The target is phosphoribosylglycinamide formyltransferase from Vagococcus: MRVAIFASGSGSNFQALVESFKQEEIPGKLVCLFCDQEEAYVIKRAEKENVPYFVLPKKKTQTKADYEKQIIHLLETARVDLICLAGYMKILGKELLEAYPNRIINLHPSLLPKFPGAHSIEEFYNSSEKETGITIHLVDKGVDTGPIIFQKKISRQEQDSLEDLTGKIHELEHRYYPKIIAEFIRENVAE

The starting binder is a 65-residue miniprotein: NYVAYLKRKYGGALQELVAEFEKNPDVDEEIVEEIRKEFGMSDEDIPDLLTLALAEYVNKERKEQ

The site spans a target strand carrying Tyr53, Phe54 and Val55 and a helix carrying His73, Leu74, Thr77 and Ala78. Beside this largely nonpolar surface lie the target's basic Arg2, Lys29 and Arg79 and its acidic Glu38. The binder meets it mainly with its third helix. The structures and binding effects here are all computed predictions, and none is an experimental measurement. Each design is compared with its parent, the best design up to that point.

With Asp48Trp/Ala55Phe/Arg62His, the binder is predicted to bind far less readily. In the parent's third helix, Asp48 forms salt bridges with target Arg2 and Lys29, Ala55 rests against target Phe54, and Arg62 lies against target Glu38, Val55 and Pro57. The variant cannot be placed reliably, so there are no new contacts to read. Lost charge pairing and added bulk are both plausible causes, and the starting design remains the parent.

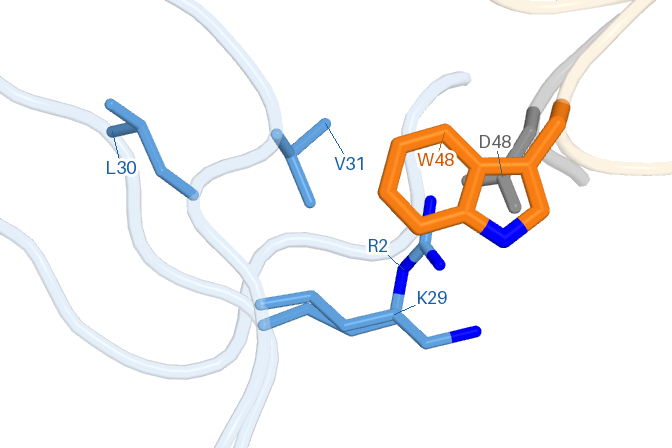
Binder Asp48Trp beside target Arg2, Lys29 and Val31, with the old side chain gray, the new one orange and target residues blue. These views use one predicted model apiece and draw its polar contacts as dashes; the discussion ignores those that don't recur across predictions.

As a variant of that parent, Asn59Leu/Arg62Lys is modelled as a far weaker binder. Binder Asn59, also in the third helix, hydrogen-bonds to the backbone of target Tyr53 and Val55. Leucine still leans on Tyr53, but has no amide to offer the strand. Binder Lys62 makes a salt bridge with target Glu38 while giving up arginine's contacts with Val55 and Pro57. I suspect the missing backbone bonds, though either mutation could be costly.

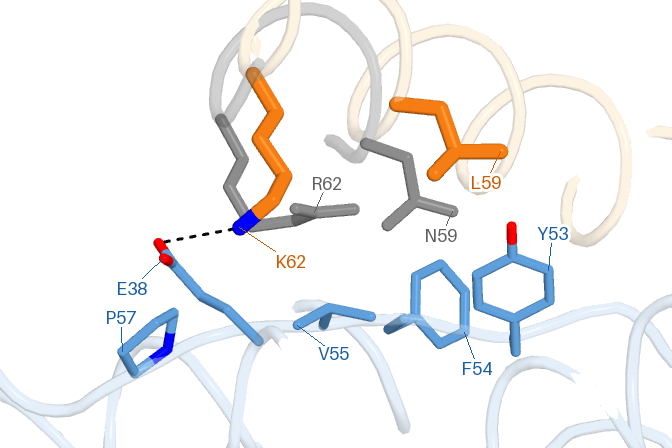
Binder Asn59Leu/Arg62Lys with target Glu38, Tyr53, Val55 and Pro57.

In the calculations, Pro47Thr strengthens binding, and it is carried forward. Threonine sits against target Arg79, as proline does. The gains come elsewhere: binder Val3 reaches target Asn50, binder Glu44 pairs with target Lys29, and binder Leu50 meets target Thr77. Removing proline's backbone constraint from the early part of the third helix may let the binder settle better onto the site.

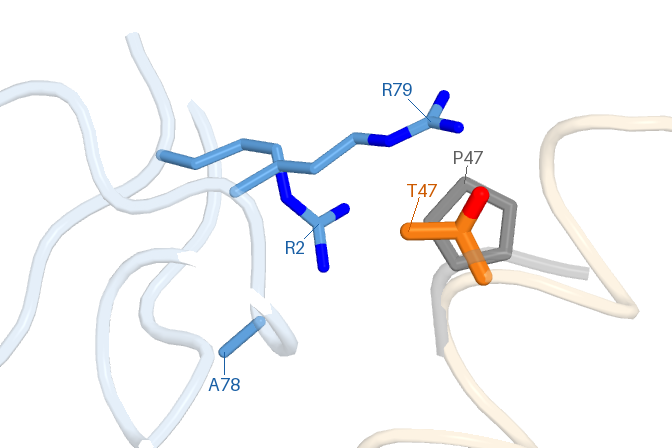
Binder Pro47Thr with target Arg2, Ala78 and Arg79.

I'd call Asp26Leu/Thr51Glu a large loss for predicted binding. Binder Asp26, in the loop after the first helix, only grazes target His73, whereas Thr51 in the third helix sits against target Ala78. The variant finds no dependable binding position. A likely explanation is that a longer, charged glutamate fits poorly against that small nonpolar residue, but the loop mutation cannot be cleared.

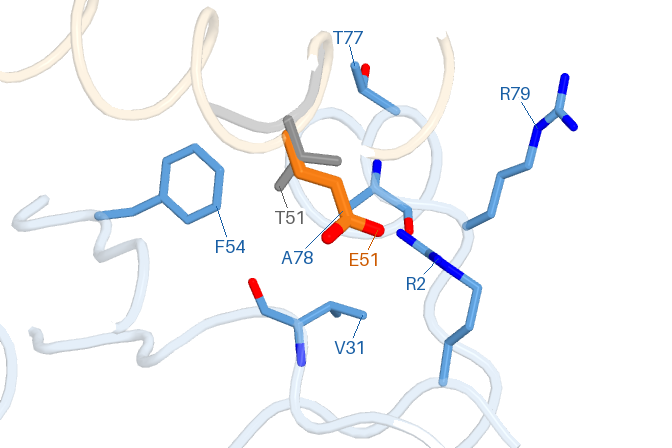
Binder Thr51Glu, overlaid on the parent's pose, with target Arg2, Phe54, Thr77 and Ala78.

Asp48Tyr/Asn59Met reads as strongly affinity-reducing in the model. Tyrosine removes the binder's negative charge facing target Arg2 and Lys29, and methionine cannot reproduce asparagine's hydrogen bonds to the target strand. The modelled complex is too uncertain to inspect, so I can only infer that hydrophobic bulk is a poor substitute for these polar interactions.

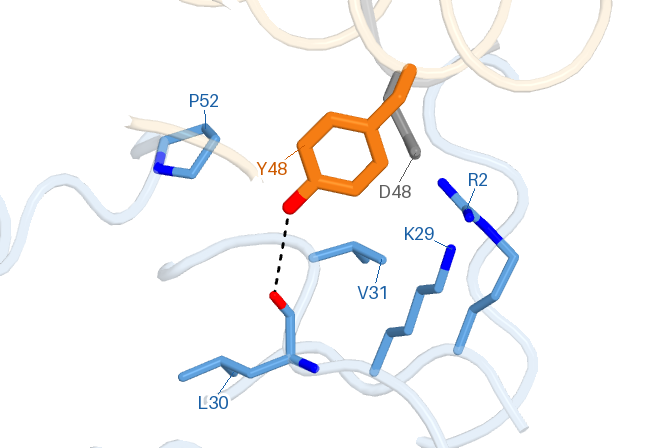
Binder Asp48Tyr with target Arg2, Lys29, Val31 and Pro52.

Carrying Asn1Ser/Thr47Ala/Leu54Phe, the binder is expected to bind less readily. At its N-terminus, serine keeps little of asparagine's contact with target Asn50, while Ala47 still meets target Arg79. In the middle of the third helix, Leu54 lies against target Phe54, Leu74 and Thr77, and phenylalanine adds His73.

Other contacts appear too, including a hydrogen bond from binder Thr51 to target Arg2. However, binder Glu44 loses its salt bridge with target Lys29, and binder Leu52 leaves target Pro52. This mixed picture does not identify the responsible mutation, and none is kept.

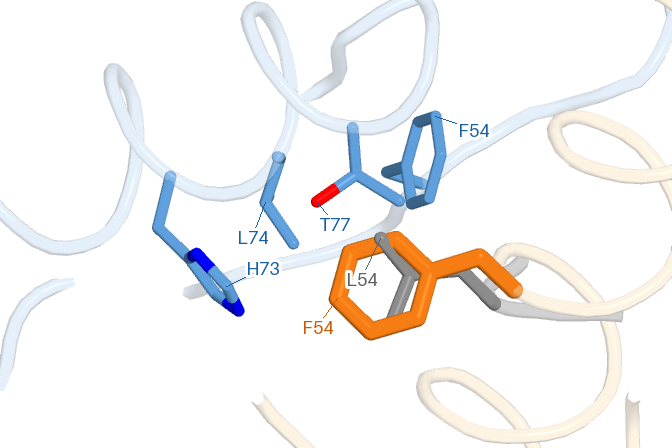
Binder Leu54Phe with target Phe54, His73, Leu74 and Thr77.

Relative to the parent, Ala4Leu/Asp26Phe/Leu50Val is a stronger predicted binder. Leu4 in the first helix reaches target Asn50, where alanine has no lasting contact. In the loop, Phe26 lies against target His73, which aspartate only brushes, while in the third helix the shorter Val50 nearly lets go of target Thr77. Added packing at the edges of the site may outweigh that retreat, though the effects are not separated. All three mutations join Pro47Thr in the new parent.

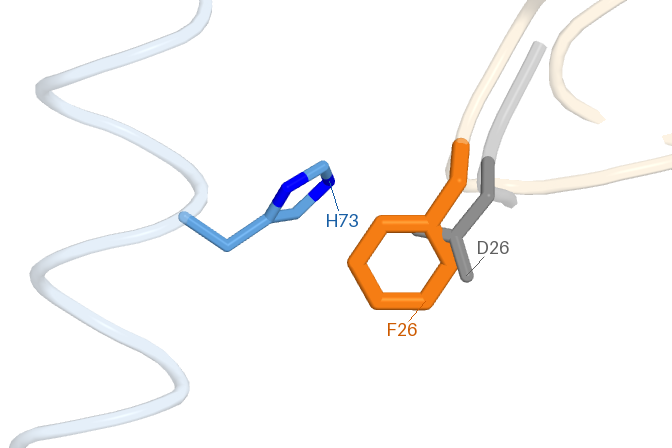
Binder Asp26Phe beside target His73.

The calculations predict that Arg62Glu leaves binding about the same. Late in the third helix, arginine lies along target Glu38, Val55 and Pro57. Glutamate keeps the Pro57 contact and comes close to the like-charged Glu38, but also forms a salt bridge with target Lys59. The new attraction may offset the repulsion and lost packing, since this end of the site offers partners of either charge. The parent keeps Arg62.

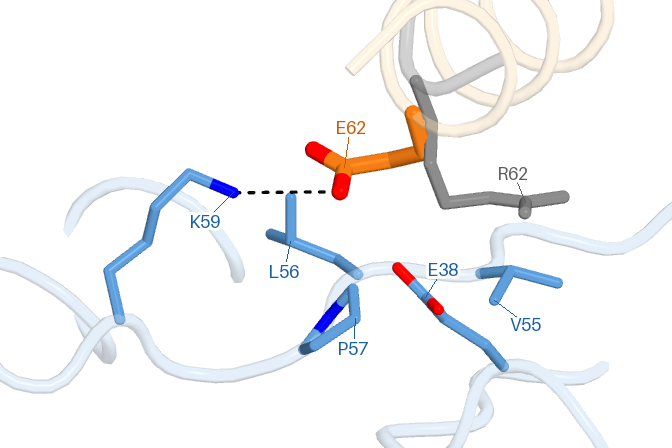
Binder Arg62Glu with target Glu38, Val55, Pro57 and Lys59.

I'd count Val18Ile/Phe26Asp/Leu54Tyr as a loss for modelled binding. Binder position 18, in the first helix, makes no persistent target contact with either side chain. Binder Asp26 trades ring packing on target His73 for a hydrogen bond, and binder Tyr54 also bonds to His73 while keeping leucine's packing partners.

Despite some gains elsewhere, binder Pro25 loses its backbone hydrogen bond to that histidine, and binder Arg62 leaves target Pro57. The new polar groups may compete with an existing bond, which would explain why adding them brings no net benefit.

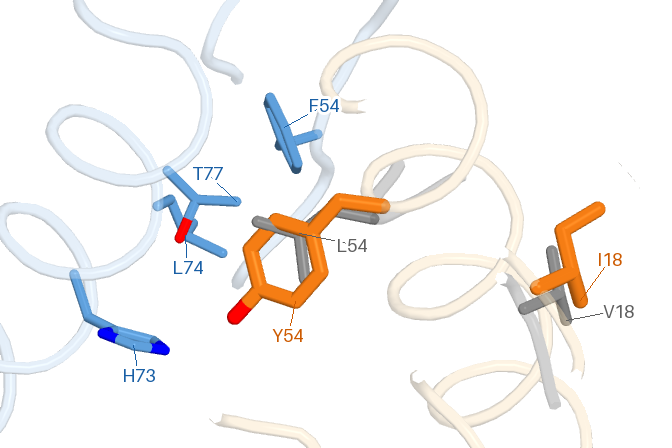
Binder Leu54Tyr and Val18Ile, shown with target Phe54, His73, Leu74 and Thr77.

With Phe21Ser/Asp48Gln/Asn59Val, the binder is predicted to engage the target far less readily. In the parent, Phe21 of the first helix touches target Thr77, and serine removes that ring. Glutamine at binder position 48 lacks the charge to pair with target Arg2 and Lys29, and the valine side chain at 59 cannot hydrogen-bond to the target strand. No trustworthy pose emerges, and any of these losses could contribute.

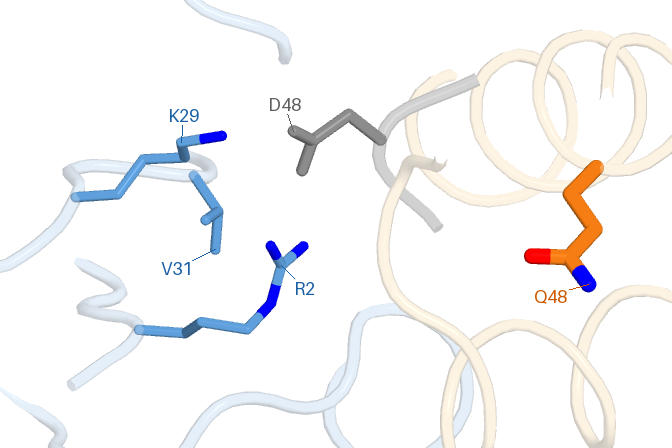
Binder Asp48Gln, overlaid on the parent's pose, with target Arg2, Lys29 and Val31.

As a variant of the parent, Phe26Ala/Asp48Glu is computed to be a weaker binder. Binder Ala26 scarcely reaches target His73, although neighbouring Val27 gains contact with target Thr77. Binder Glu48 preserves the salt bridges to target Arg2 and Lys29 and also rests against that lysine. Loss of the aromatic ring is the more visible explanation, but the longer acid may carry its own cost.

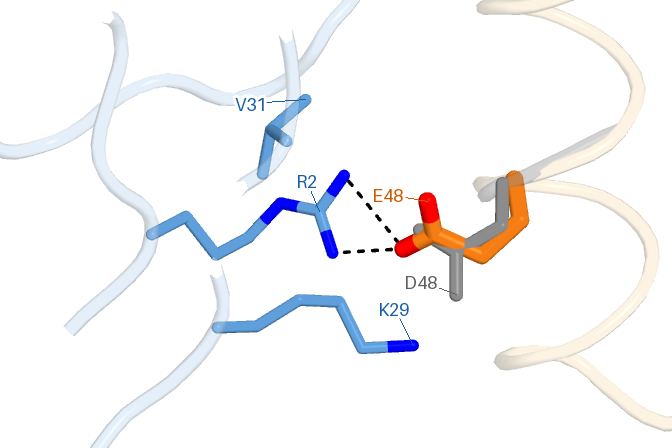
Binder Asp48Glu with target Arg2, Lys29 and Val31.

In the model, Tyr2Arg leaves binding essentially unchanged. Tyr2, at the start of the binder's first helix, makes only glancing contact with target Lys29. Arginine puts a positive charge near that lysine, but flexible side chains at the rim can perhaps tolerate this through screening by water. The parent retains tyrosine.

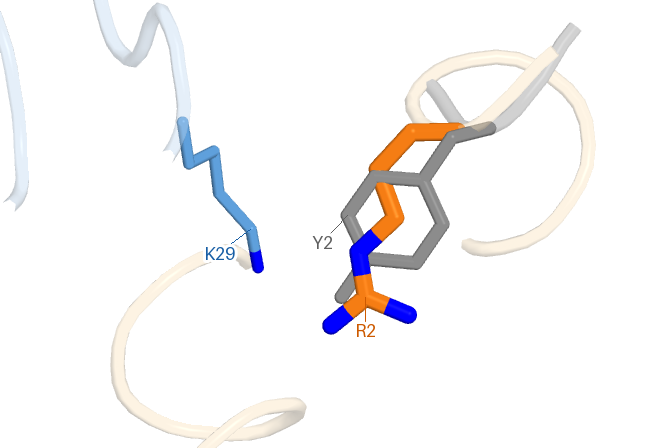
Binder Tyr2Arg beside target Lys29.

I'd call Gln15Lys/Leu54Phe a win for predicted binding, and it becomes the parent. Neither glutamine nor lysine at position 15 of the first helix holds a target contact. The binder's Phe54 keeps leucine's contacts with target Phe54, Leu74 and Thr77 and extends to His73. Binder Val27 also meets target Thr77, binder Val58 meets target Leu74, and binder Thr51 hydrogen-bonds to target Arg2.

The ring plausibly covers this nonpolar surface more fully. Still, the same mutation accompanies a predicted loss alongside Asn1Ser/Thr47Ala in an earlier parent, so context seems to matter, and Lys15 may contribute indirectly.

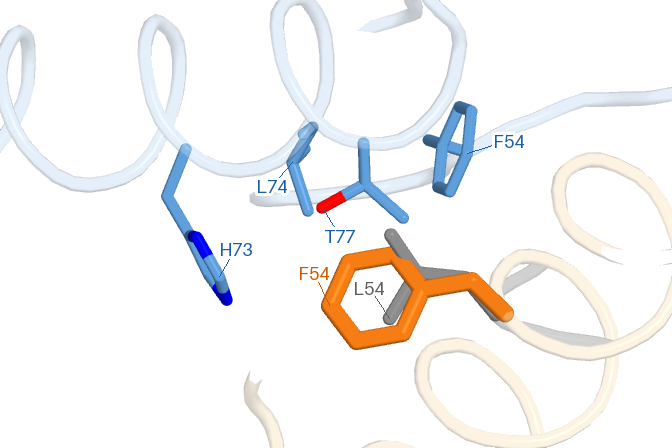
Binder Leu54Phe among target Phe54, His73, Leu74 and Thr77.

Glu56Lys comes out as strongly affinity-reducing in the prediction. Although it lies in the third helix, binder position 56 has no steady target partner before or after, and the only contact lost is that of binder Val27 with target Thr77. The contacts do not explain so large an effect. Reversing the charge might disturb the binder's own structure or its attraction to the basic part of the site.

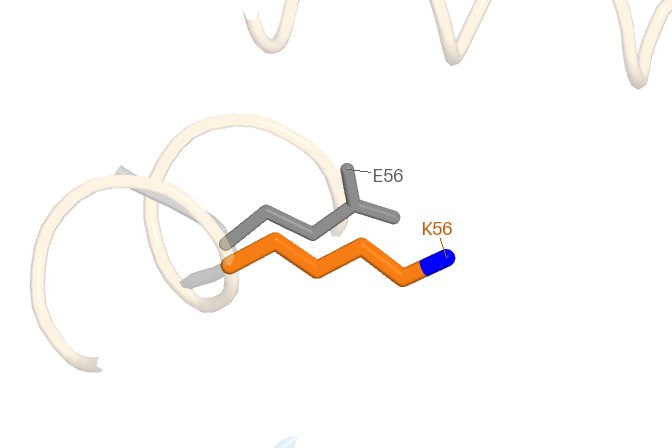
Binder Glu56Lys, with no target residue near enough to be drawn.

Given Tyr2Arg/Glu38Lys, the binder is expected to bind less readily. Its Arg2 again replaces a faint contact with a like charge near target Lys29, while its position 38, in the second helix, has no regular target contact either way. Binder Phe21 gains target Thr77, but binder Leu4 and Leu52 lose target Asn50 and Pro52, respectively. Since Tyr2Arg alone is about neutral in the previous parent, I suspect Glu38Lys or the combined positive charge.

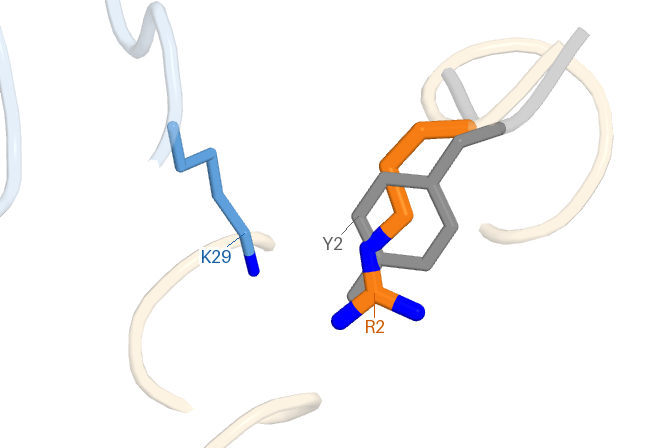
Binder Tyr2Arg shown with target Lys29.

The best design overall carries Ala4Leu/Gln15Lys/Asp26Phe/Pro47Thr/Leu50Val/Leu54Phe. It is predicted to bind far better than the start, and its interface is modelled with confidence.

Its sequence is: NYVLYLKRKYGGALKELVAEFEKNPFVDEEIVEEIRKEFGMSDEDITDLVTLAFAEYVNKERKEQ

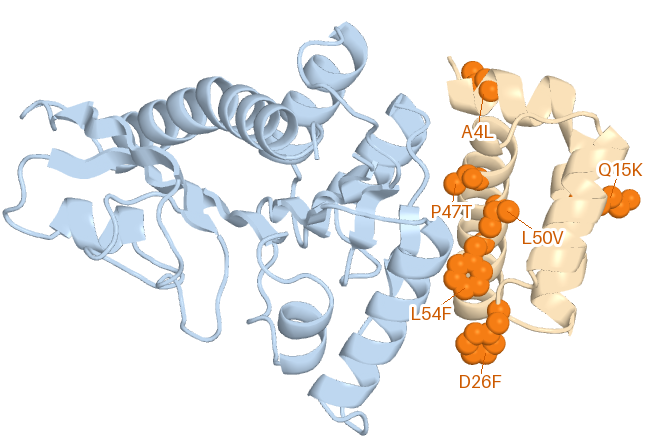
The final complex, with the target pale blue, the binder pale orange and side chains that differ from the start as orange spheres.

The predictions favor a binder whose third helix lays a hydrophobic face between polar anchors. Binder Phe54, Ala55 and Val58 cover the surface around target Phe54 and Leu74. On one side, binder Asp48 supplies an acid for target Arg2 and Lys29, supported by Glu44 and a compact Thr51. On the other, binder Asn59 supplies an amide for the backbone of target Tyr53 and Val55. Every design that removes the acid at 48 or the amide at 59 fares far worse, though always with other mutations present.

Threonine over proline at binder position 47 is the one predicted gain traced to a single mutation. The favored design also has leucine at 4 against target Asn50 and an aromatic ring at 26 against target His73, with the backbone bond from binder Pro25 intact. Binder position 62 accepts arginine or glutamate. The predictions argue against lysine at binder position 56 and, less cleanly, against glutamate at 51, tyrosine at 54, bulk at 55 and lysine at 38.